# A minibinder against phosphoribosylglycinamide formyltransferase

This site on phosphoribosylglycinamide formyltransferase from Microbacteriaceae mixes aromatic rings with lysines and arginines across several strands and loops. A binder must cover the nonpolar surfaces while leaving the charged groups either solvated or paired. All structures and binding effects described here are computed rather than measured.

Target sequence: MDHPPIFEPGDPLVQRVRELCLDLPEAIEVQAWGRPTFRARKPIFVHMAASAQRPYSIVFKTDPDEHAAWEQDERFFHPPYYDGSKWLAIDFDQPHTEWKFLAELIETSYRQVAVTRQARLLELARPRGSGYSN

Starting 65-residue binder: PTLRELVTAYAADPSNLSPEQEALLRRLIKEAVEKELGEPVTDEWDEDDVFAFAVSFLAPIFRSQ

Structure prediction before any mutation:
């Protein structure tokens, strides 16, 4: 392997994010250049990143209607080389990590790249009584 | 020019590349992604996203080598 994994195999933070990503319809994980990436079959909706200053982050695609608001929120930053009007990044190793909030960001990113069939599978998987599926 | 040279120039400043060099970079990026993933890049995946994805990983790798 020319590019060893950037995270330890059993890292609990990585495993938690992995679970959130793989819970989505047809989601798969493929390692690329040592980094975990998550695809709605083909298109990437999340990948993990690490640097000395930000050892645990995800890169994700935003809902166009929410993007400007998230840019004002200090938790988010612009991932290098990505279109800064469509993509943001966030750390997932903070003491006050809100896993439900991260799950919502991951699902939103998935919706930006998913085809109609996948989006419908996601809607059908929502818990009964959420007010959404009624 | 090589993939490393083009990525390195692009990462420093996208204006370092002529339109012809940027087109070559985009082609080489697609090929590099296909090699890394072991499968073709299809139109289900936005080509600007493919480009950003690859550069985001390759630029740091090329700097560290």

The starting design meets the target mainly through helix 3, with further contacts from helices 1 and 2 and the loop before helix 3. Each variant is built on and compared with the reference, the best design up to that point. Target residues are always marked as such, and all others belong to the binder.

## The face of helix 3

The first replacement, A59F, enlarges an alanine that rests against target Y81. Carrying A59F, the binder is predicted to bind much like the reference, which stays in place. The new ring only grazes target Y81, so its extra surface probably goes unused.

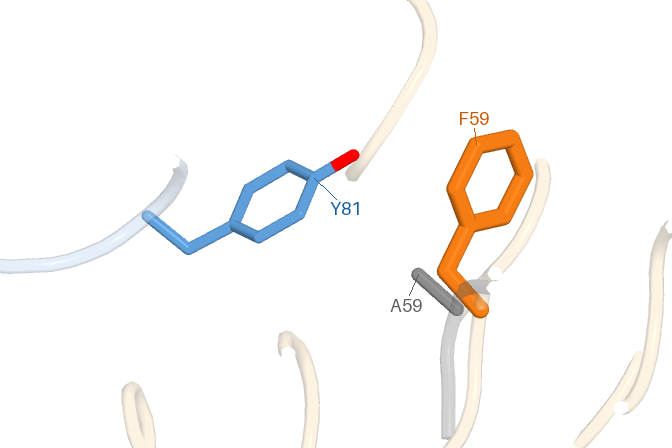
A59F beside target Y81, with the old side chain in gray, the new one in orange and target residues in blue. In every panel, a dashed line is a polar contact in that particular model; the text goes by what most predictions agree on, which may be fewer bonds.

F57P replaces a ring seated among target A32, W33, R35, T37 and H47. Predicted binding after F57P is far weaker, and F57 stays. No reliable bound arrangement emerges. Proline lacks both the aromatic ring and a backbone amide hydrogen, so it may cost packing and distort the helix.

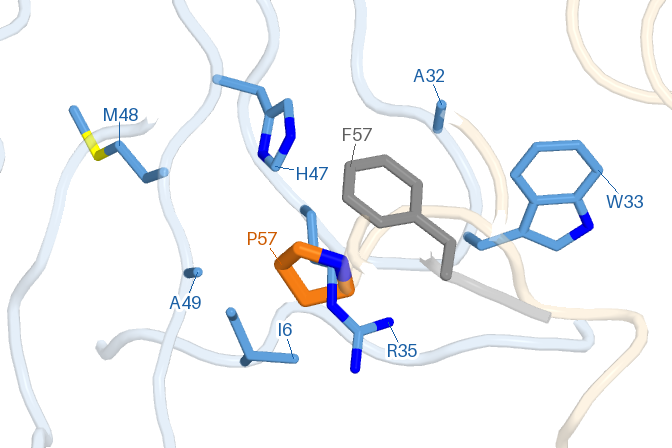
F57P laid onto the reference pose, near target A32, W33, R35 and H47.

The next variant combines E36R, D49S and F57W. In helix 2, E36 touches target A32 and W33 and hydrogen-bonds to the latter's backbone. D49 forms a salt bridge with target K61 and a hydrogen bond with target W87, while F57 lies between target W33 and H47. In the prediction, the set seems to hurt binding severely, and it is dropped. The binder cannot be placed with confidence. Removing acids near a basic surface may contribute, as may the larger ring.

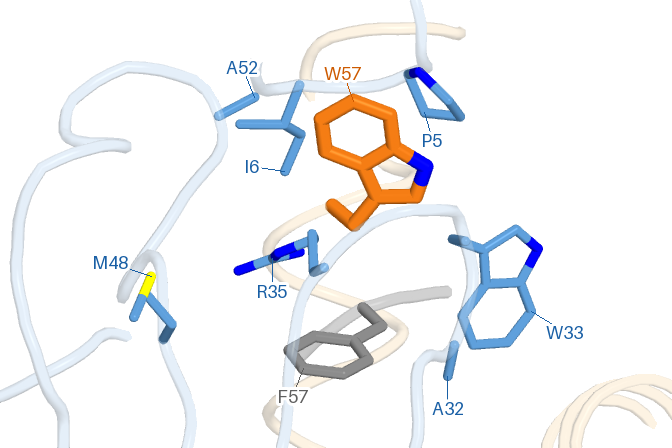
F57W among target A32, W33, R35 and M48.

A52V, F53Y and V55Y all enlarge side chains on helix 3. A52 contacts target Y82, F53 contacts target A32, W33, T37 and I44, and V55 contacts target Y81. The modelled grip on the target loosens sharply, and the reference stands. Crowding is plausible, but without a dependable pose the contacts offer no explanation.

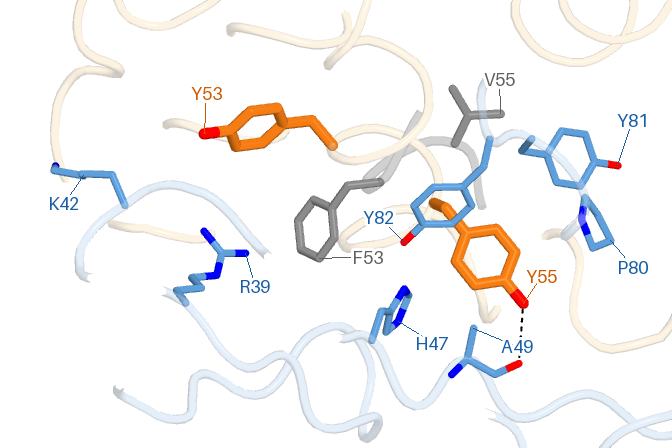
F53Y and V55Y with target R39, H47, Y81 and Y82.

## The connecting loop and its flanking helices

T42D and W45M in the loop accompany F53V in helix 3. T42 hardly reaches target K42, W45 lies against target P43 and I44, and F53 spans target A32, W33, T37 and I44. Predicted affinity rises, and this variant becomes the reference.

D42 now forms a salt bridge with target K42, M45 leans on the same lysine, and V53 meets target I44 and Y82. Binder A32 also gains contact with target W33, and I61 with target R35. The charge pair may help, and the smaller side chains may let the helices settle differently, but no replacement can be credited alone.

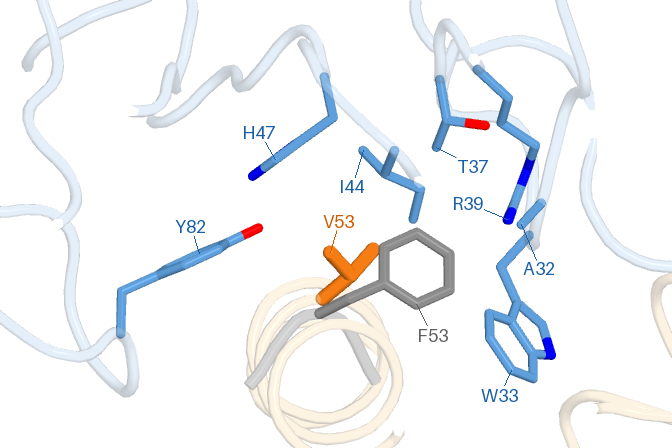
F53V with target W33, T37, I44 and Y82.

L58H alters a leucine that lies against target W33. Binding is computed to be much weakened relative to the reference, so leucine remains. No trustworthy pose results. A polar imidazole is probably a poor substitute for hydrocarbon against the indole ring.

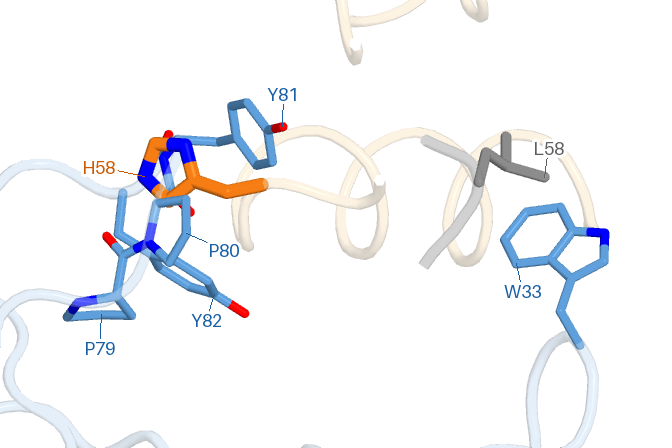
L58H laid onto the reference pose, with target W33, Y81 and Y82.

V33Y, E44L and D49Y come together. V33 touches target W33, E44 touches target K42, and D49 interacts with target K61 and W87. With these replacements, the binder is expected to bind worse than the reference, and none is kept.

Y33 and L44 retain their partners. Y49 contacts target I44, H47, Y82 and W87 but forfeits the salt bridge and hydrogen bond, while V53 shifts from target I44 to H47. The added packing may not repay the lost polar interactions, though D49Y is not tested alone.

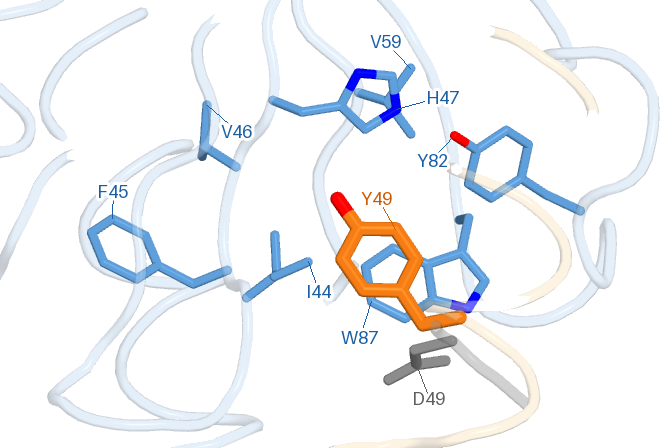
D49Y among target I44, H47, Y82 and W87.

E36D shortens the glutamate that rests on target A32 and W33 and bonds to the backbone of the latter. Computed binding after E36D is far weaker, and E36 stays. Aspartate keeps the hydrogen bond and the contact with target W33 but no longer reaches target A32, and binder A32 parts from target W33. Because the charge is unchanged, side-chain length appears to matter.

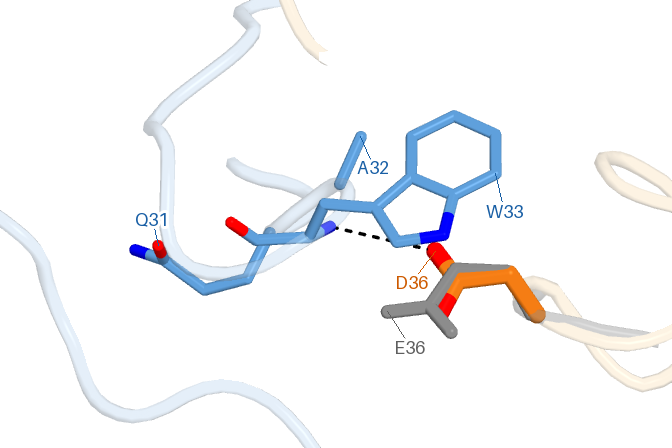
E36D beside target Q31, A32 and W33.

## The C-terminal part of helix 3

P60D replaces a proline that only brushes target R35. The replacement seems to help predicted binding and is carried into the reference. D60 contacts target S51 and A52 and hydrogen-bonds to the backbone of target A52. V53 gains target H47, although D49 loses its hydrogen bond to target W87 and binder A32 leaves target W33. The new backbone bond may explain the gain, perhaps aided by removing proline from a helix.

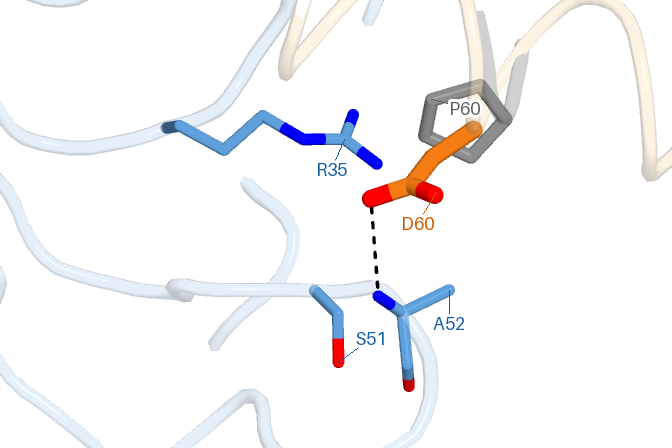
P60D with target R35, S51 and A52.

L58Y puts a phenol in place of the leucine against target W33. The predicted grip loosens, and L58 is retained. Y58 both touches and hydrogen-bonds to target W33, but F57 loses target A32, and I61 loses target H3 and R35. The larger ring apparently makes its bond at the expense of neighbouring packing.

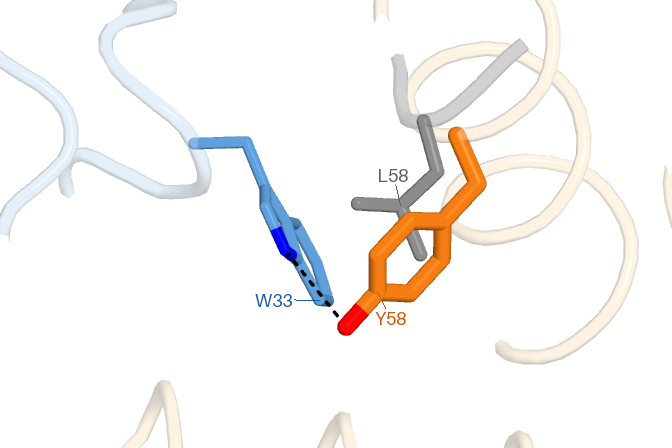
L58Y beside target W33.

F57L trims the side chain that contacts target A32, W33, R35, T37 and H47. Computed affinity falls, leaving the reference unchanged. Leucine reaches only target W33 and R35. It probably underfills the site, and a new salt bridge from D60 to target R35 does not make up the difference.

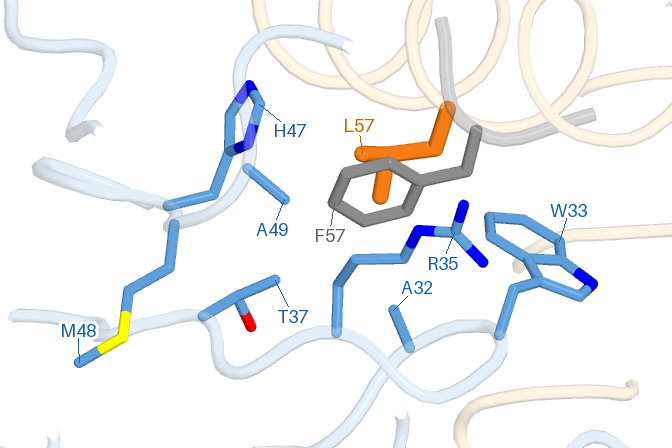
F57L among target A32, W33, R35, T37 and H47.

E44Y, F57W and D60V alter, respectively, a contact with target K42, the ring between target W33 and H47, and the bond to target A52. Binding is predicted to be greatly weakened, and the set is discarded. Y44 still touches target K42, but W57 keeps only target W33 and R35, and V60 meets target A52 without a hydrogen bond. V53 also loses target I44 and H47. A poorly fitting indole and the missing bond could both contribute.

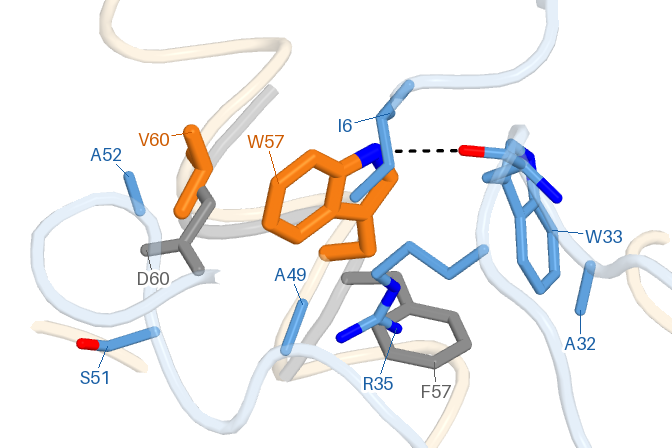
F57W and D60V with target W33, R35, S51 and A52.

## The loop and nearby helix positions

M45L changes the loop methionine that leans on target K42. Carrying M45L, the binder is modelled to bind about as well as the reference, so M45 stays. Leucine touches target K42 and P43, and D49 regains its bond to target W87, while E44 loses target K42. These shifts may offset one another.

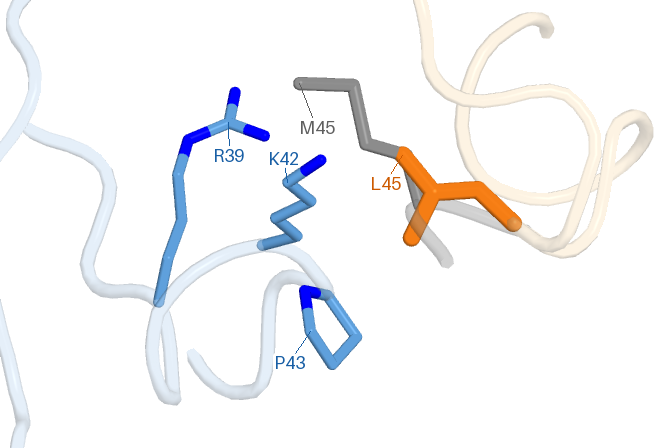
M45L near target R39, K42 and P43.

L37F, D42E and V55T follow. L37 lies at the fringe of target V30, Q31 and R39, D42 pairs with target K42, and V55 touches target Y81. Expected binding after these replacements is about the same, and they are not adopted. F37 packs against target V30 and A32, E42 preserves the salt bridge, and T55 keeps its partner. E39 also pairs with target K42, and D49 bonds to target W87. The contacts do not explain why these additions bring no gain.

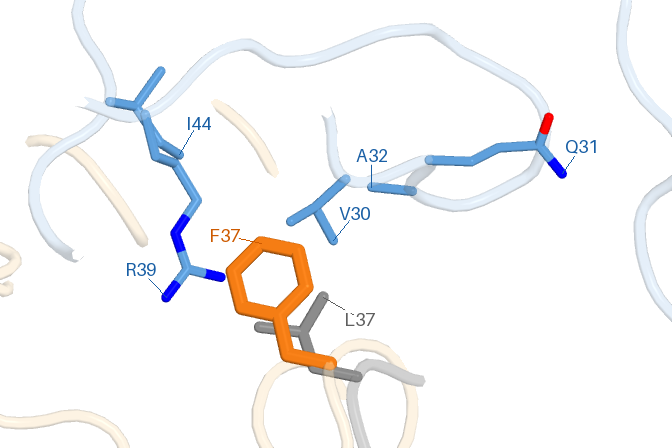
L37F with target V30, Q31, A32 and R39.

## Helix 3 around target W33

E44Y, D60Y and I61W introduce large aromatic side chains. E44 touches target K42, D60 bonds to target A52, and I61 contacts target H3, W33 and R35. The combination seems to hurt modelled binding badly and is set aside. Y44 keeps its partner, Y60 touches target A52 without the bond, and W61 retains only target H3. The D42 salt bridge also disappears. The added bulk may shift the binder, with effects that reach the loop.

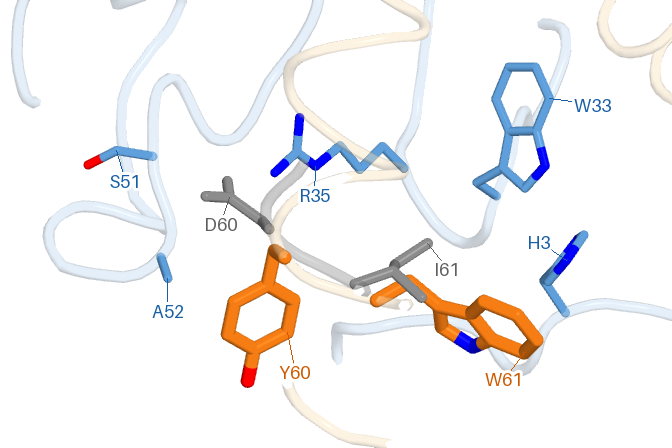
I61W and D60Y with target H3, W33, R35 and A52.

F57Y, L58K and A59S make adjacent residues more polar. F57 sits between target W33 and H47, L58 against target W33, and A59 against target Y81. The computed grip loosens greatly, and the reference holds. The bound position is uncertain, but the cost of burying hydroxyl groups and a charge is a plausible cause.

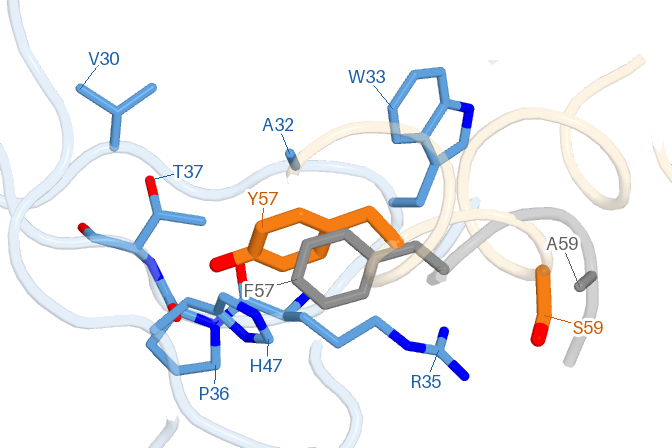
F57Y and A59S laid onto the reference pose, with target A32, W33, R35, T37 and H47.

## The whole interface

The best design carries T42D, W45M, F53V and P60D. It is predicted to bind far better than the starting design, and its interface is modelled with confidence.

Final sequence: PTLRELVTAYAADPSNLSPEQEALLRRLIKEAVEKELGEPVDDEMDEDDVFAVAVSFLADIFRSQ

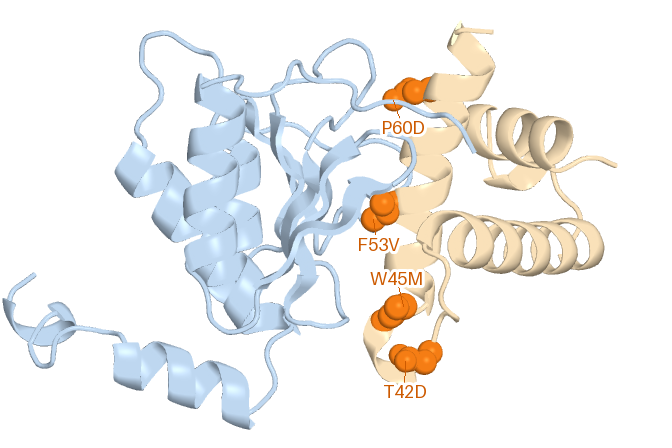
The final complex, with the target in pale blue, the binder in pale orange and side chains that differ from the start as orange spheres.

The predictions favor a closely fitted nonpolar surface around target W33, with phenylalanine at binder position 57 and leucine at 58, flanked by V33, A54 and I61. At position 36 they favor glutamate, which is long enough to touch target A32 while bonding to the backbone of target W33.

Around this core, they favor acids with specific partners: D60 at the backbone of target A52 and, on evidence from combined replacements only, D49 at target K61 and an acid at 42 facing target K42. Valine at 53 is likewise supported only as part of a set. Position 45 accepts methionine or leucine, and position 59 accepts alanine or phenylalanine.

The predictions disfavor shortening E36, putting leucine or proline at 57, and putting histidine or tyrosine at 58. Combinations that place larger aromatic rings at 57, 60 or 61 also fare poorly.